Student: The target is a creatinase N-terminal domain-containing protein from Fastidiosibacteraceae: MNNQNQLLQLLSLRLKDYDAIVVGEDKKMYIAGIIPLINDANINFMLPIYIAQTTRHIALIKTKLETAGIRVIYILDNRYTIEENEPTGEELIKLWHIENDSVLITSSHCDISQQNPGYPVFDKIMPIIDPCEL

The starting design is a 69-residue minibinder: DDEEELFEKYTKIGKNLQKEYRENGKIDLSNEELEKIADRMIELSRKRPDPIIILGYAYAIKQAIRRRR

In silico complex, binder last:
Amino acid sequence: MNNQNQLLQLLSLRLKDYDAIVVGEDKKMYIAGIIPLINDANINFMLPIYIAQTTRHIALIKTKLETAGIRVIYILDNRYTIEENEPTGEELIKLWHIENDSVLITSSHCDISQQNPGYPVFDKIMPIIDPCEL
Amino acid sequence: DDEEELFEKYTKIGKNLQKEYRENGKIDLSNEELEKIADRMIELSRKRPDPIIILGYAYAIKQAIRRRR
């Protein structure tokens, strides 16, 4: 409850500085959990939302958007399981130097290798409401 | 050539609508007009090897329409 409200407040404040939202999450259940909250935060901004289930897809989207000069906020899961040997969200943020433009979502803070990562970290959101696909 | 010009035109429309919405809190177009723009963006995207940006704008517009009461 407080986790969801804090994430919503953060996004509502930060989205004004960006042109697009990239969500990295390999599991459809957790996508269904976070998208409604992102849509609520996005109500006043009309930002495109790009969803990627693998780190390769995140990288492809990032390259295309940044080459076009689009300012991106990243909302990233830490662990990705669809492909073999995928980097963690923490490793991507460090590799790409996007700490100031990232939020990490994790199933357990114990999985975070850094104690003070320099970016917000929130718990994953379990869906309570069925996604609306209309 | 003409399709390339239209693709660039509608991508710029998407960028400008996003800017207008951010600055003014509203877009001075009806839901019907916005729907036509988004549908045109989707149509233009289908022949492109690299449609991700224009599709992003199209679906952001459609989501904004759903939010208007």

How does it sit on the target?

Tutor: All structures and outcomes here are computed, and none has been measured. On binder helix 1, Q18, Y21 and R22 hydrogen-bond to the backbone of target loops. On helix 3, I52 and I53 rest against target Y50, I61, K64, L65 and I70, while binder Y57, A60 and A64 cover target M46 and P48. Binder R67 reaches target N39, N42 and I43. This is our first parent sequence, meaning the best design so far.

Student: Which binds more tightly, the I53M design or the parent sequence?

Tutor: The parent sequence, by a wide predicted margin. I53 nestles against target L65 and I70, but with methionine the binder cannot be placed reliably. The patch may prefer a shorter, branched side chain.

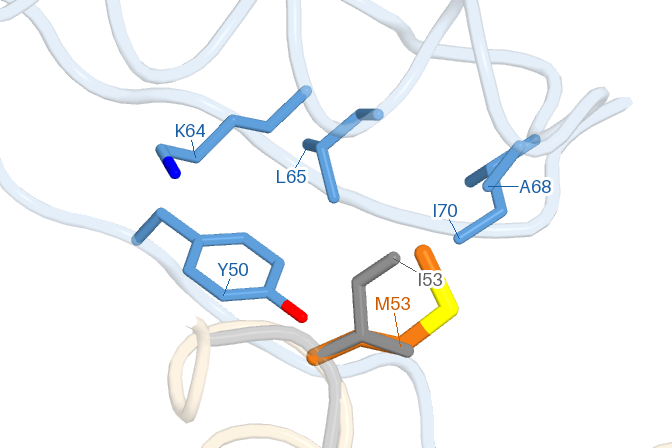
I53M overlaid on the parent's pose, with the old side chain gray, the new one orange, and target Y50, K64, L65, A68 and I70 blue. The close-ups each come from a single predicted structure, whose polar contacts are dashed; the description keeps to bonds found in a majority of the models.

Student: Which way does affinity move with Y59R?

Tutor: Upward, in the prediction, so Y59R joins the parent sequence. Neither residue at this helix 3 position touches the target consistently, so contacts don't explain the gain.

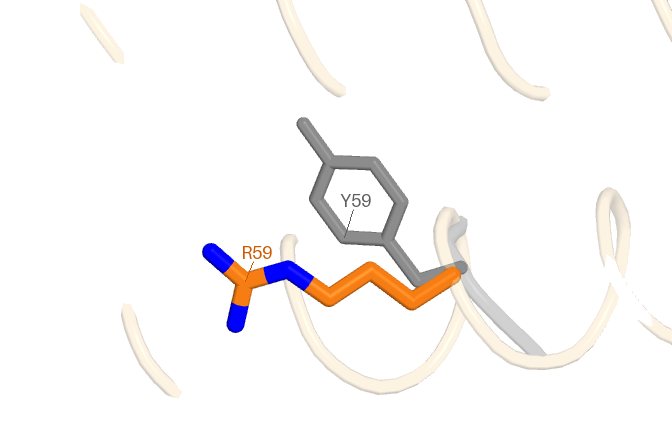
Y59R, with no target residue near enough to draw.

Student: What does R22W+Y57I+A60M do to the bound state?

Tutor: It is predicted to be greatly destabilised. In the parent, R22 forms a salt bridge with target D19 and bonds to the target's Y18 backbone, while Y57 and A60 meet target P48 and M46 respectively. No dependable arrangement remains, and no single replacement can be blamed.

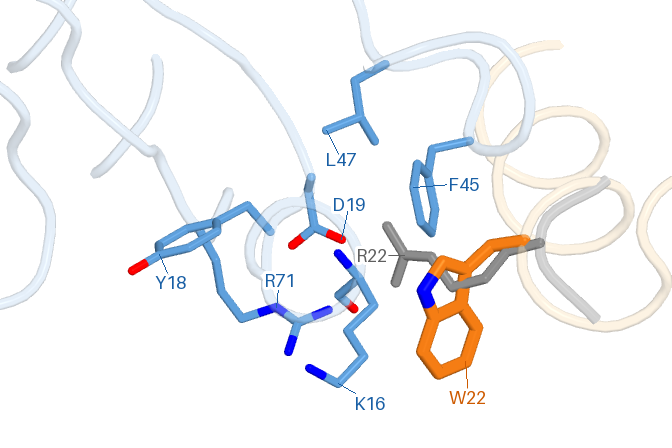
R22W overlaid on the parent's pose, near target Y18, D19, F45 and R71.

Student: Is the R67Y design a poorer binder?

Tutor: No, it is a better one as modelled, and R67Y is kept. Tyrosine gives up arginine's hydrogen bond to the backbone of target N39 but still lies against target N39 and I43, and binder Q63 now meets N39 too. A ring may suit the nonpolar I43 surface better.

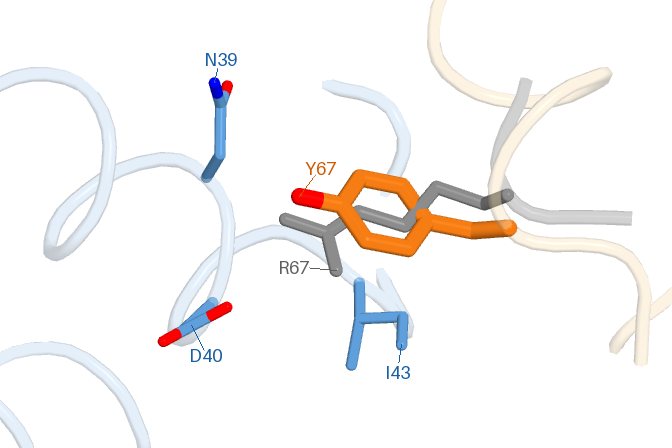
R67Y beside target N39, D40 and I43.

Student: Does Y57F impair binding?

Tutor: Yes, predicted binding suffers badly. Both rings rest on target P48, though binder Q18 loses touch with target M46. The missing hydroxyl has no identified target partner, so the size of the drop is unexplained.

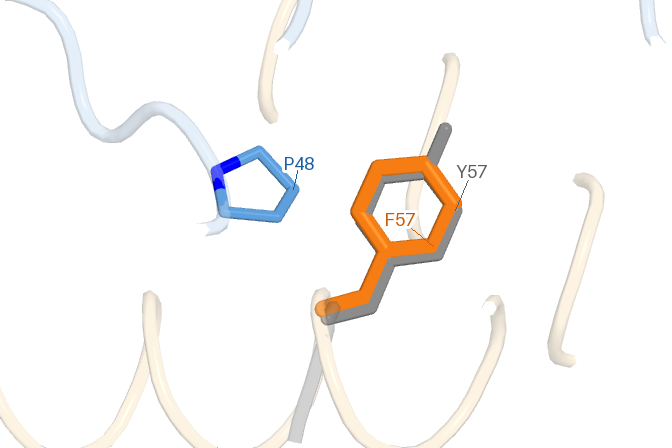
Y57F against target P48.

Student: Which holds the target more tightly, Q18R+I52E+A60I or the parent sequence?

Tutor: The parent is expected to, by far. Its Q18 bonds to the backbone of target F45, its I52 lies on target Y50, I61 and K64, and its A60 on target M46 and P48. The new design finds no convincing placement. Added charge or bulk could be responsible, but the effects are entangled.

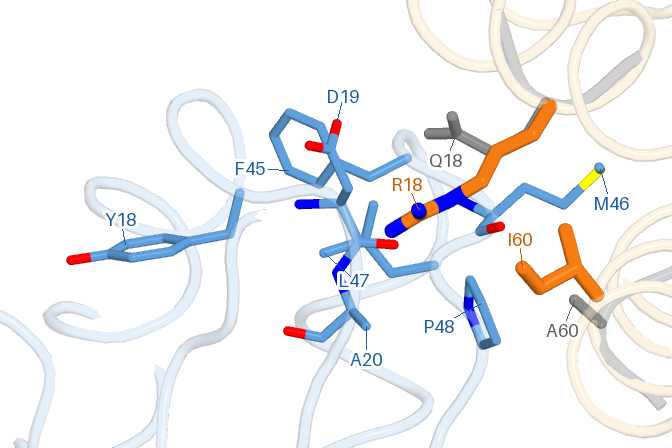
Q18R and A60I overlaid on the parent's pose, near target D19, F45, M46, L47 and P48.

Student: Where does affinity go with Q18E alone?

Tutor: Sharply downward, as computed. Q18 touches target M46 and L47 besides bonding to the F45 backbone, whereas glutamate yields no trustworthy complex. It is similar in size, but negative and unable to donate a hydrogen bond, which probably matters here.

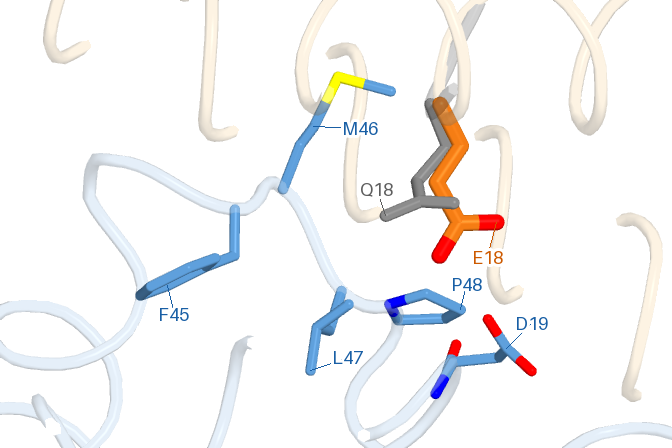
Q18E overlaid on the parent's pose, near target D19, F45, M46 and L47.

Student: How does Y21E affect the bound state?

Tutor: The modelled complex is strongly destabilised. Glutamate still touches target N44, F45 and M46, but lacks tyrosine's hydrogen bond to the backbone of target I43, and binder A60 slips off target M46. Tyrosine's reach and broad ring seem important.

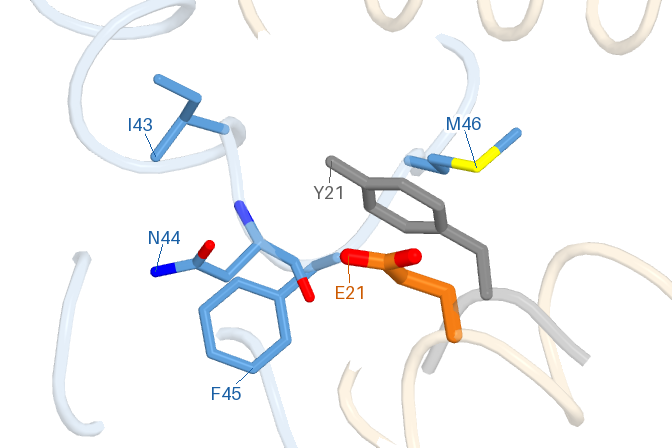
Y21E beside target I43, N44, F45 and M46.

Student: Does A60V make a poorer binder?

Tutor: Yes, a far poorer one in the prediction. Valine adds target L47 to alanine's contacts with M46 and P48, yet binder Q18, I52 and Q63 lose their packing against target M46, K64 and N39 respectively. Extra bulk may wedge the surfaces apart.

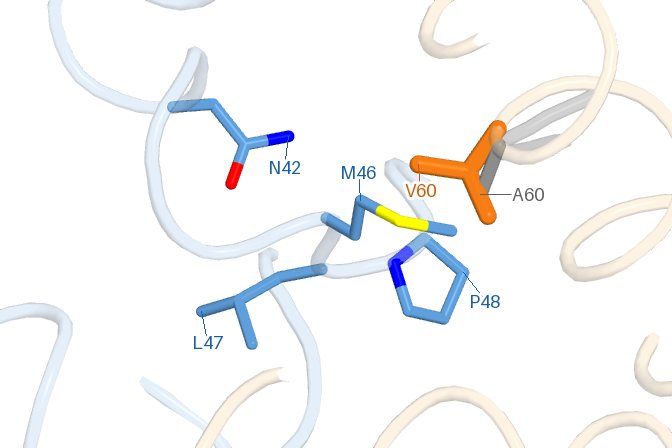
A60V among target N42, M46, L47 and P48.

Student: Does A64S harm binding?

Tutor: No, predicted binding is about the same, and the parent keeps alanine. Both residues touch target M46, so a small polar group appears tolerated.

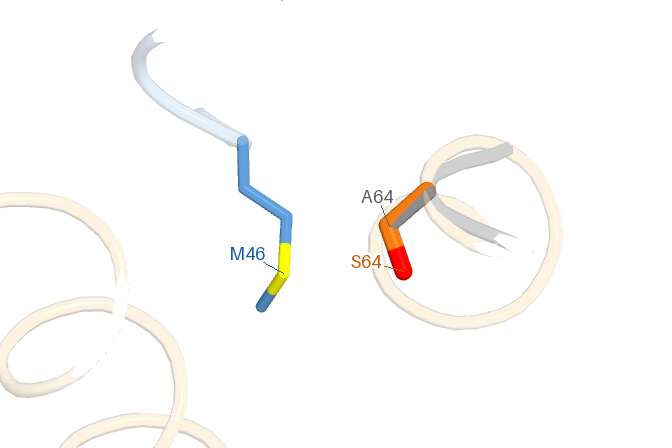
A64S next to target M46.

Student: Between G56S and the parent sequence, which binds more tightly?

Tutor: The parent, with a large computed advantage. G56, on helix 3, only grazes target P48 and Y50, and serine leaves the binding arrangement uncertain. There may be no room for a side chain.

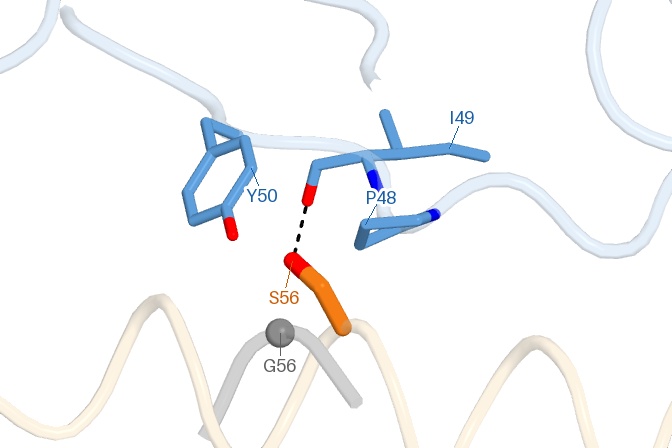
G56S facing target P48, I49 and Y50.

Student: In which direction does Y21G move affinity?

Tutor: Predicted affinity falls steeply. Tyrosine's hydrogen bond and packing along the target's I43 to M46 loop shrink to a faint touch on N44. Binder R22 and I52 gain hydrogen bonds, but binder Q18 and I53 lose packing. As with Y21E, the ring seems hard to do without.

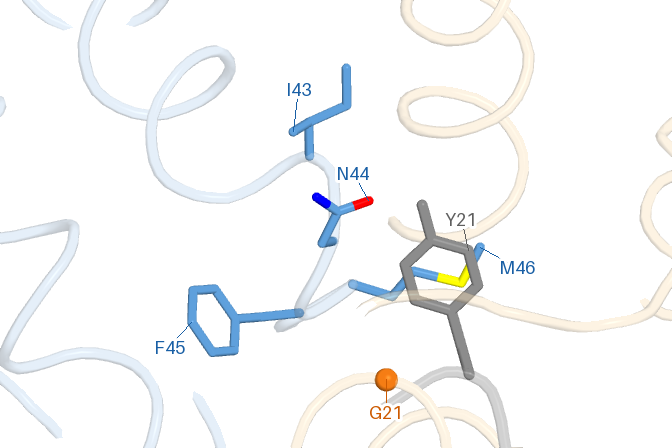
Y21G beside target I43, N44, F45 and M46.

Student: How would you describe the impact of A64V on the bound state?

Tutor: It is stabilised in the model, and A64V is carried forward. Valine, like alanine, contacts target M46. Binder Q18 gains a hydrogen bond to that residue's backbone and binder Y21 settles against target I43, although binder I27 leaves M46. A slightly larger nonpolar group probably fits more snugly than alanine or serine.

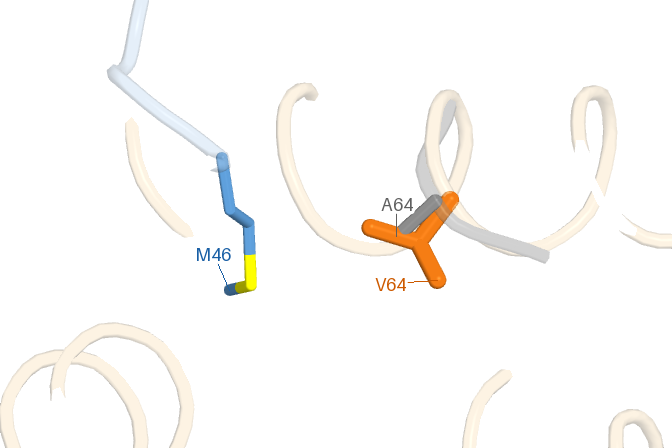
A64V next to target M46.

Student: Is the Q63R design a weaker binder than the parent sequence?

Tutor: Yes, it is predicted to be weaker. Glutamine rests on target N39, whereas arginine bonds to the backbone of target L47 and touches I49. Binder Q18 trades its backbone bonds with target D19 and M46 for F45, and binder Y21 loses its packing on target I43. The new contacts may not repay that disturbance.

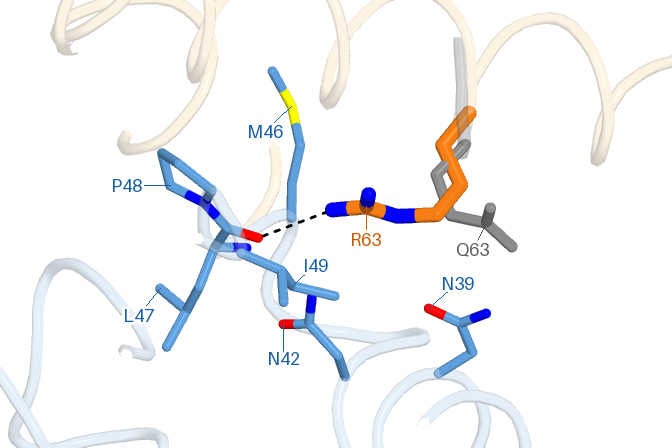
Q63R near target N39, L47 and I49.

Student: Does R48S+I52L+R66E impair binding?

Tutor: No, it improves predicted binding and becomes the parent sequence. In the preceding parent, I52 touches target I61 and K64; leucine reaches target Y50 and L65 as well, and binder Q63 gains a hydrogen bond to target N39. Binder positions 48, in a loop, and 66, on helix 3, make no lasting target contact before or after. Broader packing is a plausible cause, but leucine alone cannot be credited.

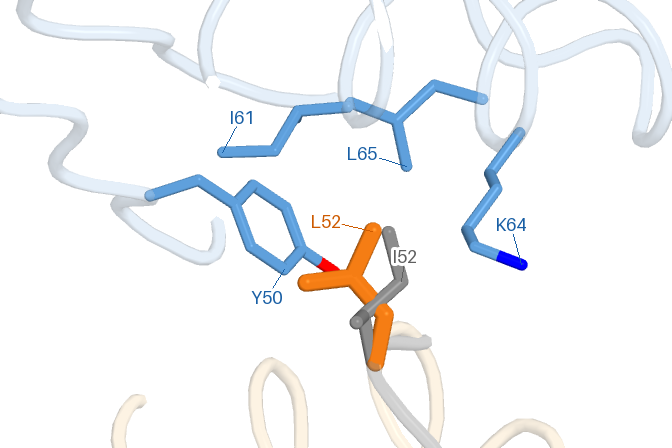
I52L against target Y50, I61, K64 and L65.

Student: Compare L52A with the parent sequence: which binds more tightly?

Tutor: The prediction heavily favors the parent. Leucine spans target Y50, I61, K64 and L65, while alanine gives no reliable bound structure. A methyl group is probably too small to cover this patch.

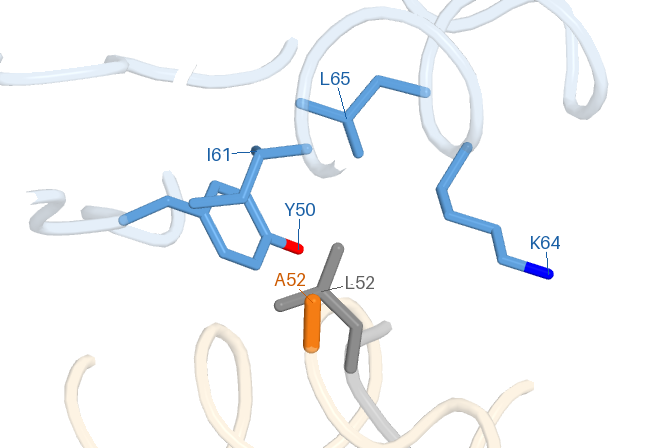
L52A facing target Y50, I61, K64 and L65.

Student: Which design is best overall?

Tutor: The one carrying R48S+I52L+Y59R+A64V+R66E+R67Y, which has a confidently modelled interface and is predicted to bind far better than the start: DDEEELFEKYTKIGKNLQKEYRENGKIDLSNEELEKIADRMIELSRKSPDPLIILGYARAIKQVIEYRR

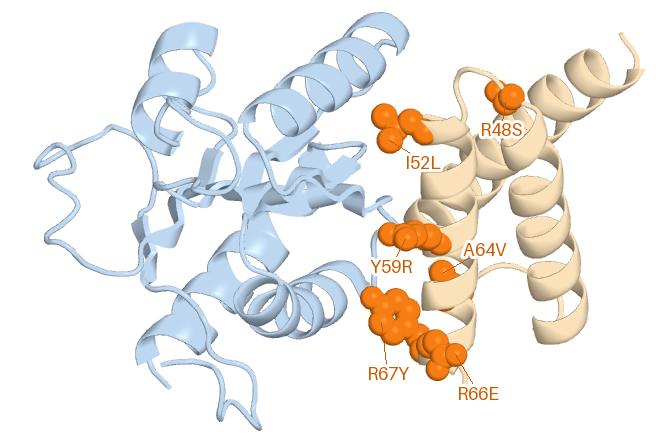
The final complex, with the target pale blue, the binder pale orange, and side chains that differ from the start as orange spheres.

Student: What does this target want from a binder?

Tutor: The predictions favor a close fit around the target loop from F45 to P48, with hydrogen bonds to nearby backbone. On the binder, that means neutral glutamine at 18, tyrosine at 21 and 57, glycine at 56, alanine at 60 and valine at 64. The target patch around Y50, I61, L65 and I70 favors branched hydrophobic residues, as in binder L52 and I53, while target N39 and I43 suit binder Q63 and Y67. Binder R22 and D50 form salt bridges with target D19 and K64, though neither is tested alone. Arginine is favored at binder position 59 for no evident reason.

They argue against glutamate at 18, losing the ring at 21 or the hydroxyl at 57, adding bulk at 56 or 60, shrinking 52, and placing methionine at 53 or arginine at 63. An extra contact at one position can come at the cost of several elsewhere.